# Side-chain substitutions in a minibinder against a MoaD/ThiS family protein

An aspartate sits on a loop of the target, a MoaD/ThiS family protein from Actinomycetes, placing a negative charge beside the leucine and valine side chains of a nearby strand. A 92-residue minibinder lies across this surface. All structures and binding outcomes here are computed predictions, and none has been measured in an experiment.

Target sequence: MPIISISDETTTGPKTPAWAMEIFEETVRLDELIRRRIFQEVAESGTAADPQEKTSTALAAFTRNAFVVLVDDRQVTELDDEVHLSAGSRVTFLKLVPLVGG

Starting binder sequence: SNHFPSRVERDLLPHLAEARRLLADMGTALYNDDPAGTEATGQEQIGAKKAFDAYAAANAGEEERFPELFRDTRMHLSVVENLYSKARRKAQ

Here is the predicted structure of the unmutated complex.
Amino acid sequence: MPIISISDETTTGPKTPAWAMEIFEETVRLDELIRRRIFQEVAESGTAADPQEKTSTALAAFTRNAFVVLVDDRQVTELDDEVHLSAGSRVTFLKLVPLVGG
Amino acid sequence: SNHFPSRVERDLLPHLAEARRLLADMGTALYNDDPAGTEATGQEQIGAKKAFDAYAAANAGEEERFPELFRDTRMHLSVVENLYSKARRKAQ
Repeated sequence: MPIISISDETTTGPKTPAWAMEIFEETVRLDELIRRRIFQEVAESGTAADPQEKTSTALAAFTRNAFVVLVDDRQVTELDDEVHLSAGSRVTFLKLVPLVGG
Repeated sequence: SNHFPSRVERDLLPHLAEARRLLADMGTALYNDDPAGTEATGQEQIGAKKAFDAYAAANAGEEERFPELFRDTRMHLSVVENLYSKARRKAQ
């Protein structure tokens, strides 16, 4: 059962601790990876946020280069790219600019 | 006890700092729809990568001692390169 590591970084701030997410597929599209990351985050946070709306906002932010995604130190540049994942794969969300809303 | 700046602080960390600066500059240029800034930053990345690759080749023992610093430097430079390449494809 593959467990992947999710990291969130910025260009200027300290690193935050990574957290784990289960993904059973060996490949997923980047847009689906982003969606699953957000659905997991909302579920674990217990907030009243709408995960579908947060996903739509994040996908739009990605297309404006507000953040980039790295998988095992390789950037995935397009939402329709397939991402190969294995147990222990590291996925980094690197924020380039402050995101709207928070 | 007194410390002199280590060789890492003197020689390696400026490469990482430059790579991080270039990534921040590229992010800003792309967010502002600034093609001149995107081009200028992309050109600076080419020189920064050449300088870092030369440093890494001359200092292979340092890479074994500080693998995360070398990795982070390469990662930031690579992201700038990929963003620049993506921006150029969209402009064509």

That aspartate is D73. The binder's helix 3 runs past it and past target L70, V68, Q75 and E78, while helix 1 meets target T11, R64, N65, L94, L96 and V97. Each variant is built from the best design so far and compared with it, and its substitutions carry forward only if it ranks higher.

## 1. A24S

Binder A24, on helix 1, only grazes target T11. Engineered into the starting design, A24S is predicted to preserve binding. The serine brushes target T11 and L96, and its hydroxyl apparently finds no useful partner. Alanine stays.

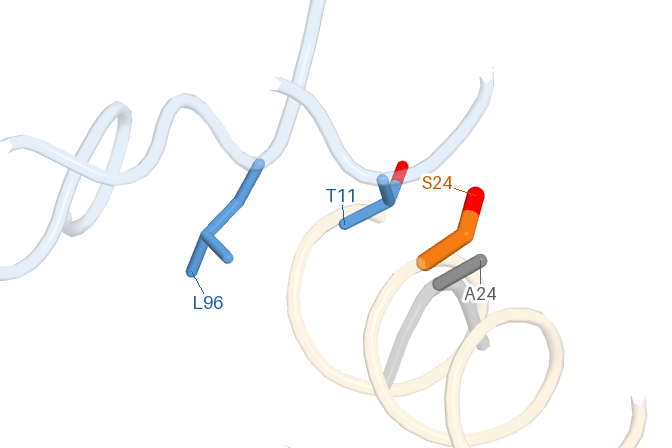
A24S near target T11 and L96, with the old side chain in gray, the new one in orange and target residues in blue. Here and below, any dashes link polar atoms that lie close in one sampled model; the text goes by what most predictions agree on, which may be fewer bonds.

## 2. Y31M

Binder Y31, on helix 1, rests against target V97 and hydrogen-bonds through its own backbone to target R64. The predicted call on Y31M is reduced binding. The variant cannot be placed reliably on the target, so its contacts are unknown. A flexible methionine may be a poor replacement for the broad, flat ring. Tyrosine stays.

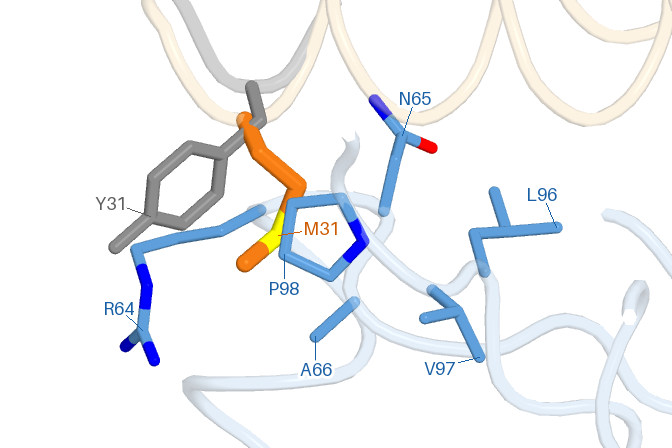
Y31M with target R64, A66, V97 and their neighbors.

## 3. M75F

Binder M75, on helix 3, lies against target L70. The bottom line on M75F is far poorer predicted binding. No trustworthy bound arrangement emerges. Both side chains are hydrophobic, so the likely problem is shape: a rigid ring may not fit where methionine can bend. The substitution is dropped.

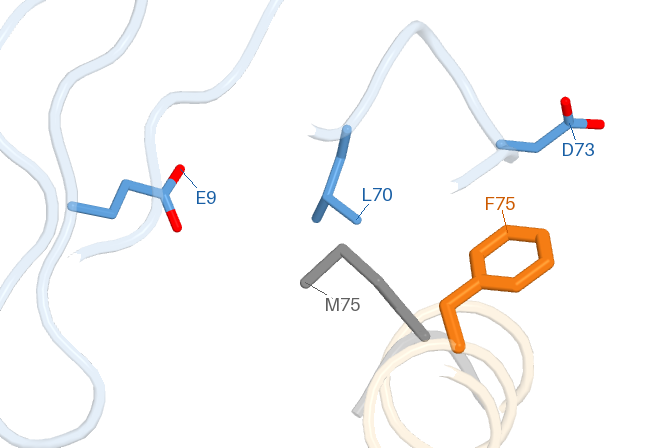
M75F with target E9, L70 and D73.

## 4. L30R

Binder L30, on helix 1, leans on target loop residue N65. As modelled, L30R is a loss for binding. The variant's position on the target is uncertain, but a long, charged side chain may be hard to accommodate against this loop. Leucine stays.

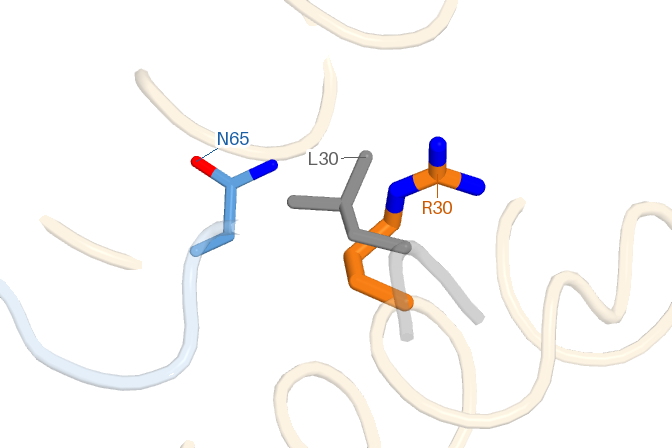
L30R beside target N65.

## 5. M75I

Isoleucine replaces binder M75, the residue touching target L70. Following M75I, the target is expected to be bound better than by the starting design. The isoleucine sits against target D73, and binder A24 now settles onto target T11. A compact, branched side chain may let both helices seat more closely. M75I carries forward.

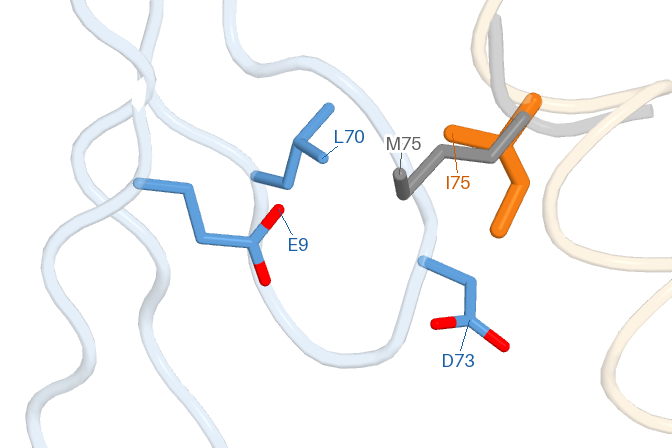
M75I with target E9, L70 and D73.

## 6. I75Y + R89S

Binder I75 contacts target D73, while binder R89, farther along helix 3, only skims target E78 in this design. The I75Y + R89S variant loses predicted affinity. The tyrosine lies on target L70, the serine has no stable partner, and binder A24 loses its hold on target T11. The result echoes the trouble with phenylalanine at position 75, although either substitution could be responsible. Neither is kept.

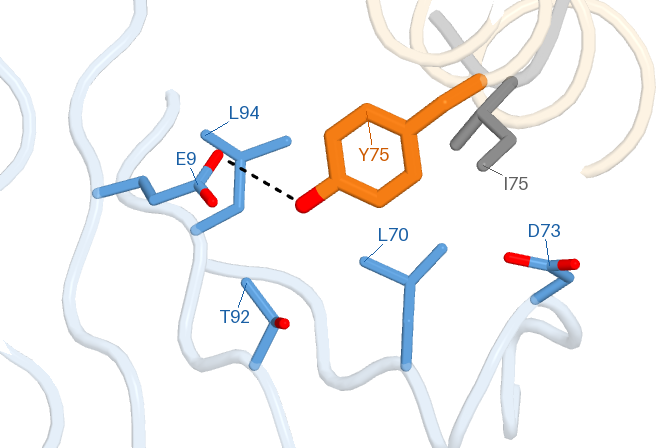
I75Y with target E9, L70, D73, T92 and L94.

## 7. D72Q

Binder D72, on helix 3, forms a salt bridge with target K15. Engineered into the best design so far, D72Q tightens predicted binding. The glutamine makes no lasting target contact, but binder R71 gains close contact with target D73. Removing a negative charge near the acidic target residues E9 and D73 may be worth more than the lost salt bridge. D72Q carries forward alongside M75I.

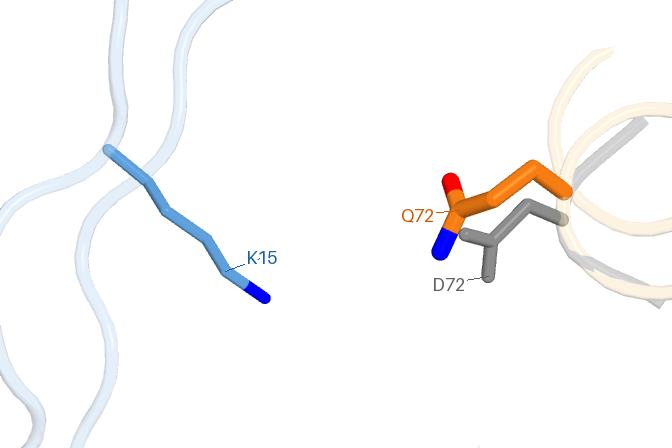
D72Q near target K15.

## 8. N82M + K86H

On helix 3, binder N82 hydrogen-bonds to target Q75, and binder K86 to the backbone of target T77. The predicted call on N82M + K86H is greatly reduced binding. The methionine touches target Q75 without a hydrogen bond, and the histidine only brushes target E78. Losing both polar links to this loop probably explains the drop, though their shares cannot be separated. Both substitutions are dropped.

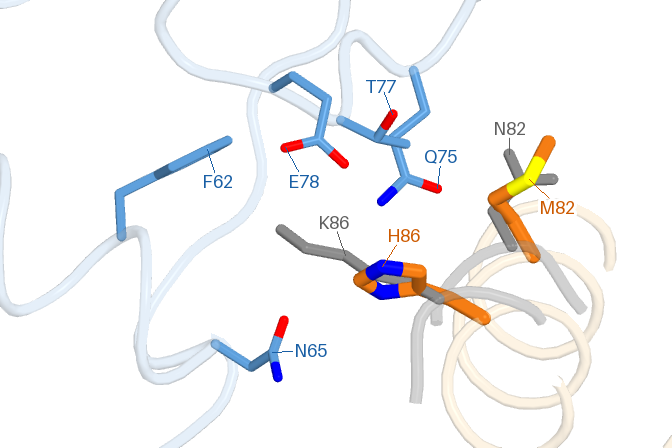
N82M + K86H with target F62, N65, Q75, T77 and E78.

## 9. L30Y

Tyrosine takes the place of binder L30, next to target N65. The bottom line on L30Y is much poorer computed binding. The ring still meets N65, but binder L83 loses contact with target V68, and binder K86 loses its hydrogen bond to target T77. Extra bulk on helix 1 may lever helix 3 away from the target. Leucine stays.

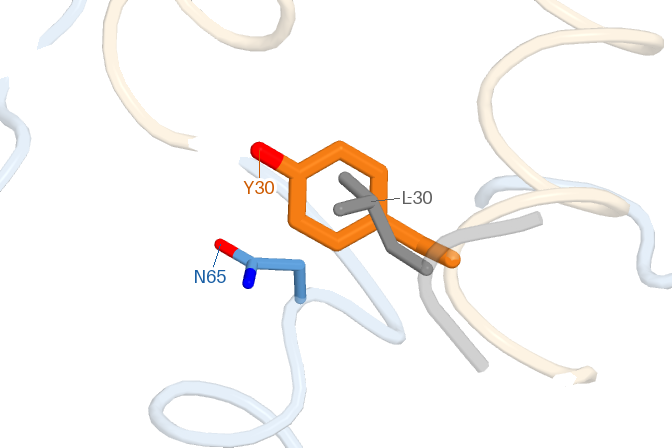
L30Y beside target N65.

## 10. I75Q + L83D

Binder I75 rests on target D73, and binder L83, also on helix 3, covers target V68. As modelled, I75Q + L83D is a large loss for binding. No dependable complex is predicted. Pressing a carboxylate against valine would strip away its water without offering a partner, which is a plausible cause, but I75Q may also contribute. Neither is kept.

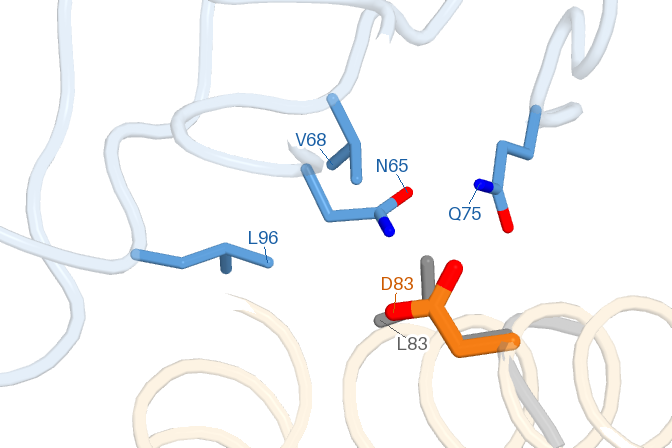
L83D, laid onto the earlier design's pose, with target N65, V68, Q75 and L96.

## 11. L23A + I75R

Binder L23, on helix 1, nestles among target T11, L94 and L96, while binder I75 touches target D73. Following L23A + I75R, the target is expected to be bound better than by the best design so far.

The arginine forms salt bridges with target E9 and D73 and lies along target L70. The alanine only grazes target T11 and L96, while binder R20 gains contact with T11. Arginine seems well suited here, with a flexible hydrocarbon stem for the leucine and a positive tip for the acids. Still, the gain belongs to the pair, and both substitutions carry forward.

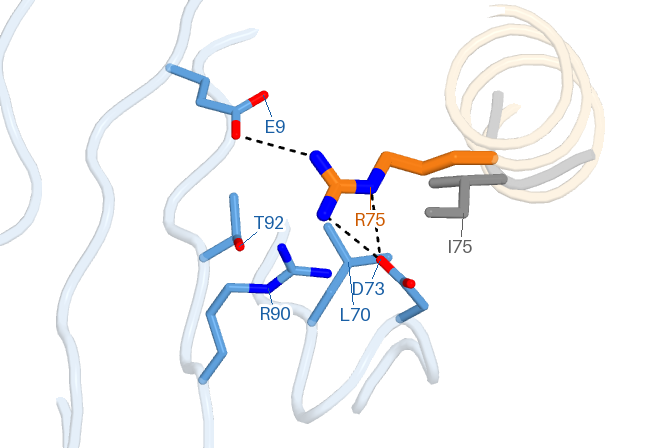
I75R with target E9, L70, D73, R90 and T92.

## 12. Q72N

Binder Q72 now makes glancing contact with target E9. The Q72N variant keeps its predicted affinity. The shorter amide has no consistent partner, and binder R75 fits more closely against target D73. This agrees with the idea that shedding the negative charge matters more at position 72 than making a contact. Glutamine stays.

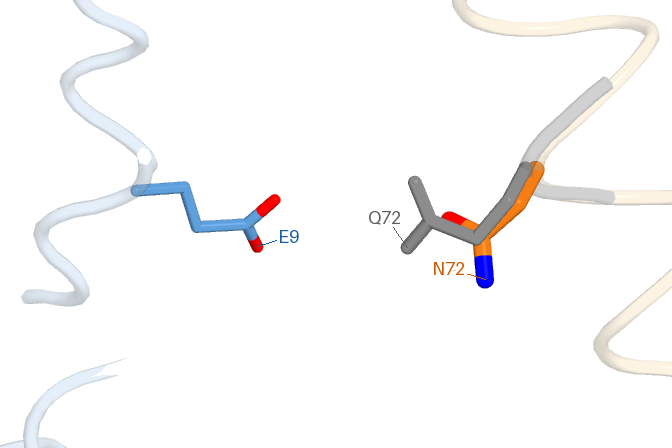
Q72N near target E9.

## 13. L30N + Q72H

Binder L30 leans on target N65, and binder Q72 just reaches target E9. Engineered into the best design so far, L30N + Q72H is predicted to preserve binding. The asparagine sits against N65 and hydrogen-bonds to it, while the histidine finds no regular partner. Binder Y31 gains a backbone-to-backbone hydrogen bond with target R64, and binder K86 touches and hydrogen-bonds to target N65.

These additions bring no net gain, perhaps because the new hydrogen bonds only replace ones made with water. Asparagine is close to leucine in size, which may explain why it is tolerated where arginine and tyrosine are not. Neither substitution is kept.

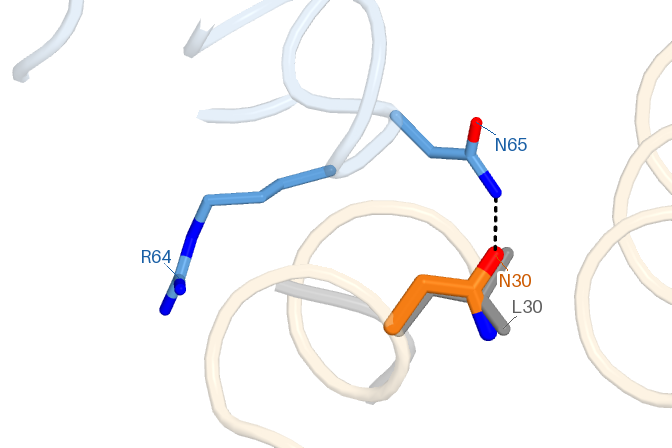
L30N with target R64 and N65.

## 14. Y31A

Binder Y31 now lies across target R64, A66 and V97, with its backbone hydrogen-bonded to R64. The predicted call on Y31A is reduced binding. Alanine holds no persistent contact with the target. Even the backbone hydrogen bond goes, suggesting that the ring helps hold this part of helix 1 in place. Tyrosine stays.

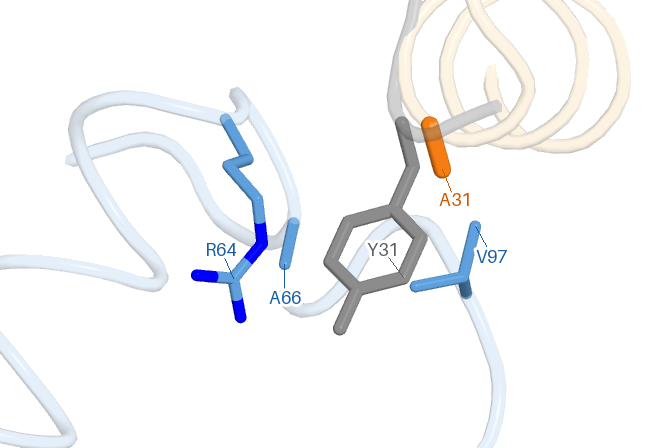
Y31A with target R64, A66 and V97.

## 15. R71H

Binder R71, on helix 3, rests against target D73 and forms a salt bridge with it, but also lies near the positive target R90. The bottom line on R71H is that predicted binding is unaffected. Histidine still touches D73 and hydrogen-bonds to it. Less repulsion from R90 may offset the lost salt bridge. Arginine stays.

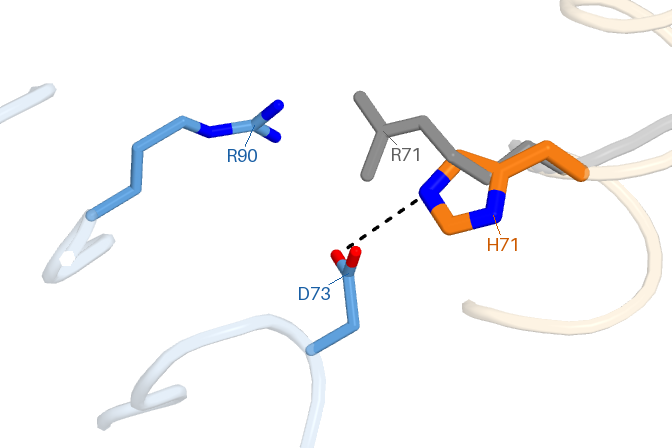
R71H with target D73 and R90.

## 16. R89K

In the best design so far, binder R89 forms a salt bridge with target E78. As modelled, R89K is a non-event for binding. Lysine keeps the charge but makes no stable contact, so this bridge near the end of helix 3 probably contributes little. The substitution is not kept.

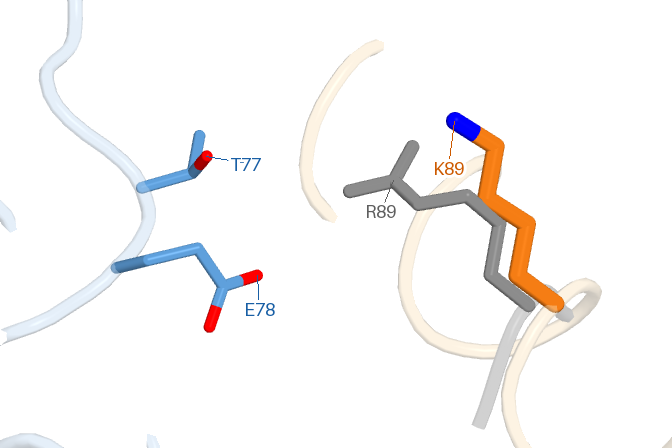
R89K near target T77 and E78.

## 17. Y31W + K86S

Binder Y31 covers target R64, A66 and V97, and binder K86 hydrogen-bonds to the backbone of target T77. Following Y31W + K86S, the target is expected to be bound less well than by the best design so far. Tryptophan retains the backbone hydrogen bond and the contacts with R64 and A66, but loses V97. Serine makes no lasting contact, probably being too short to reach T77. Either loss could account for the result, and both substitutions are dropped.

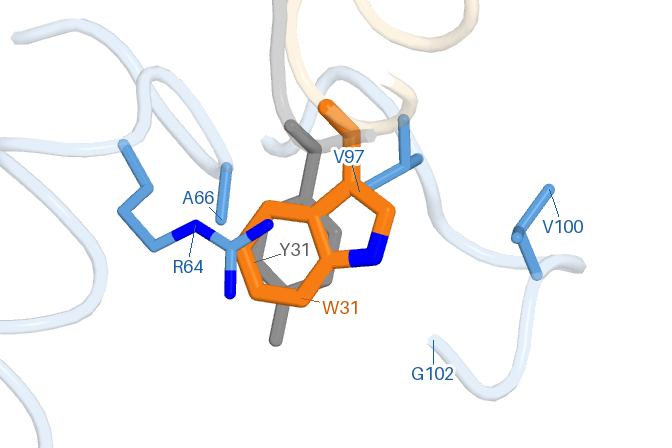
Y31W with target R64, A66, V97, V100 and G102.

## 18. Y31E + R71Q

Binder Y31 spans target R64, A66 and V97, while binder R71 pairs with target D73. The Y31E + R71Q variant loses computed affinity. The glutamate only skims V97 and forms no salt bridge with R64, while the glutamine hydrogen-bonds to D73. Since position 71 tolerates histidine, the missing ring is the likelier cause, though this variant does not isolate it. Neither is kept.

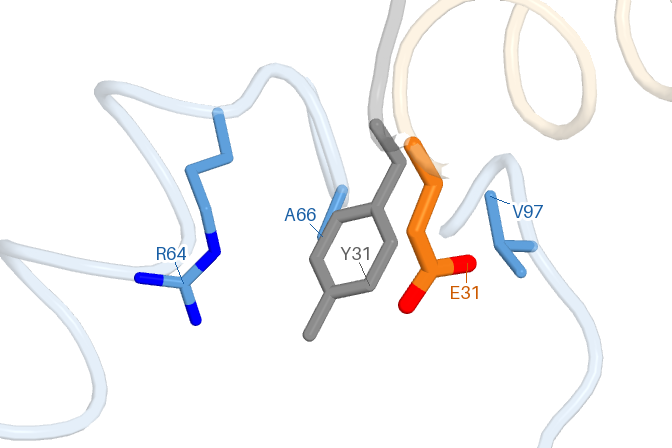
Y31E with target R64, A66 and V97.

## 19. R75D

Binder R75 bridges target E9 and D73 and lies along target L70. Engineered into the best design so far, R75D loosens predicted binding. The aspartate touches L70 and D73, but both bridges are gone and its negative charge sits close to that of D73.

Elsewhere, binder R71 pairs with target E9, binder K86 pairs with target E78, and binder V79 meets target L70. These gains apparently cannot make up for the reversed charge. Arginine stays.

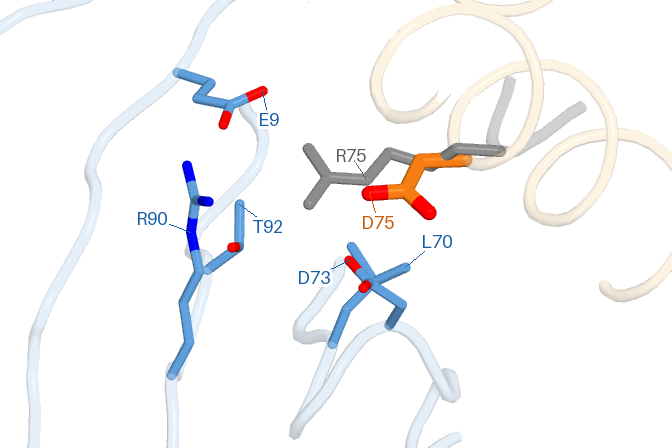
R75D with target E9, L70, D73, R90 and T92.

## The best design overall

Variant 11 is the best design overall, carrying L23A + D72Q + M75R relative to the start. Its predicted binding is far better than that of the starting design, and its interface is modelled with confidence.

Final binder sequence: SNHFPSRVERDLLPHLAEARRLAADMGTALYNDDPAGTEATGQEQIGAKKAFDAYAAANAGEEERFPELFRQTRRHLSVVENLYSKARRKAQ

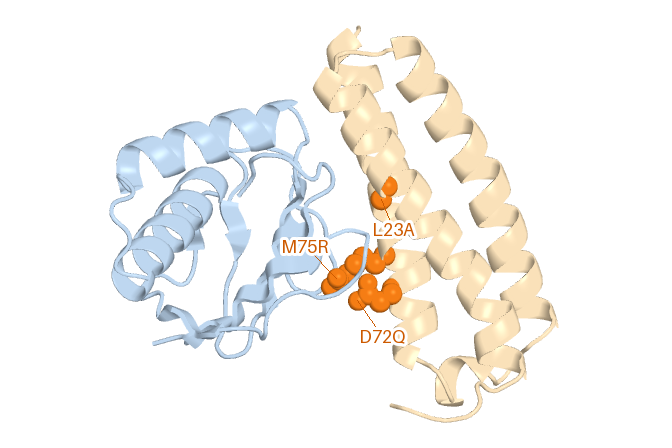
The whole final complex, with the target in pale blue, the binder in pale orange and the side chains that differ from the start as orange spheres.

## What this target wants from a binder

At the patch formed by target E9, L70 and D73, the predictions favor a long, flexible, positive side chain at binder position 75. Isoleucine improves on methionine there, but the best design has arginine, accompanied by alanine at position 23. Phenylalanine and aspartate are disfavored at 75, and tyrosine may be too. Nearby, binder position 72 does better neutral than as aspartate, and position 71 accepts arginine or histidine as a partner for target D73.

On helix 1, the predictions favor tyrosine at binder position 31, spread over target R64, A66 and V97. Every variant that replaces it ranks lower. Binder position 30 suits a medium-sized residue, leucine or asparagine, against target N65, and the larger arginine and tyrosine are best avoided.

Along the rest of helix 3, the predictions favor keeping the hydrophobic binder residues V79 and L83 over target V68, and the hydrogen bonds from binder N82 and K86 to target Q75 and T77. This advice is less certain, because V79 is never varied and the others change only in pairs. Binder position 89 takes lysine as readily as arginine. The changes to avoid in this stretch are those that put a charge against target V68 or remove the hydrogen bonds to the neighboring loop.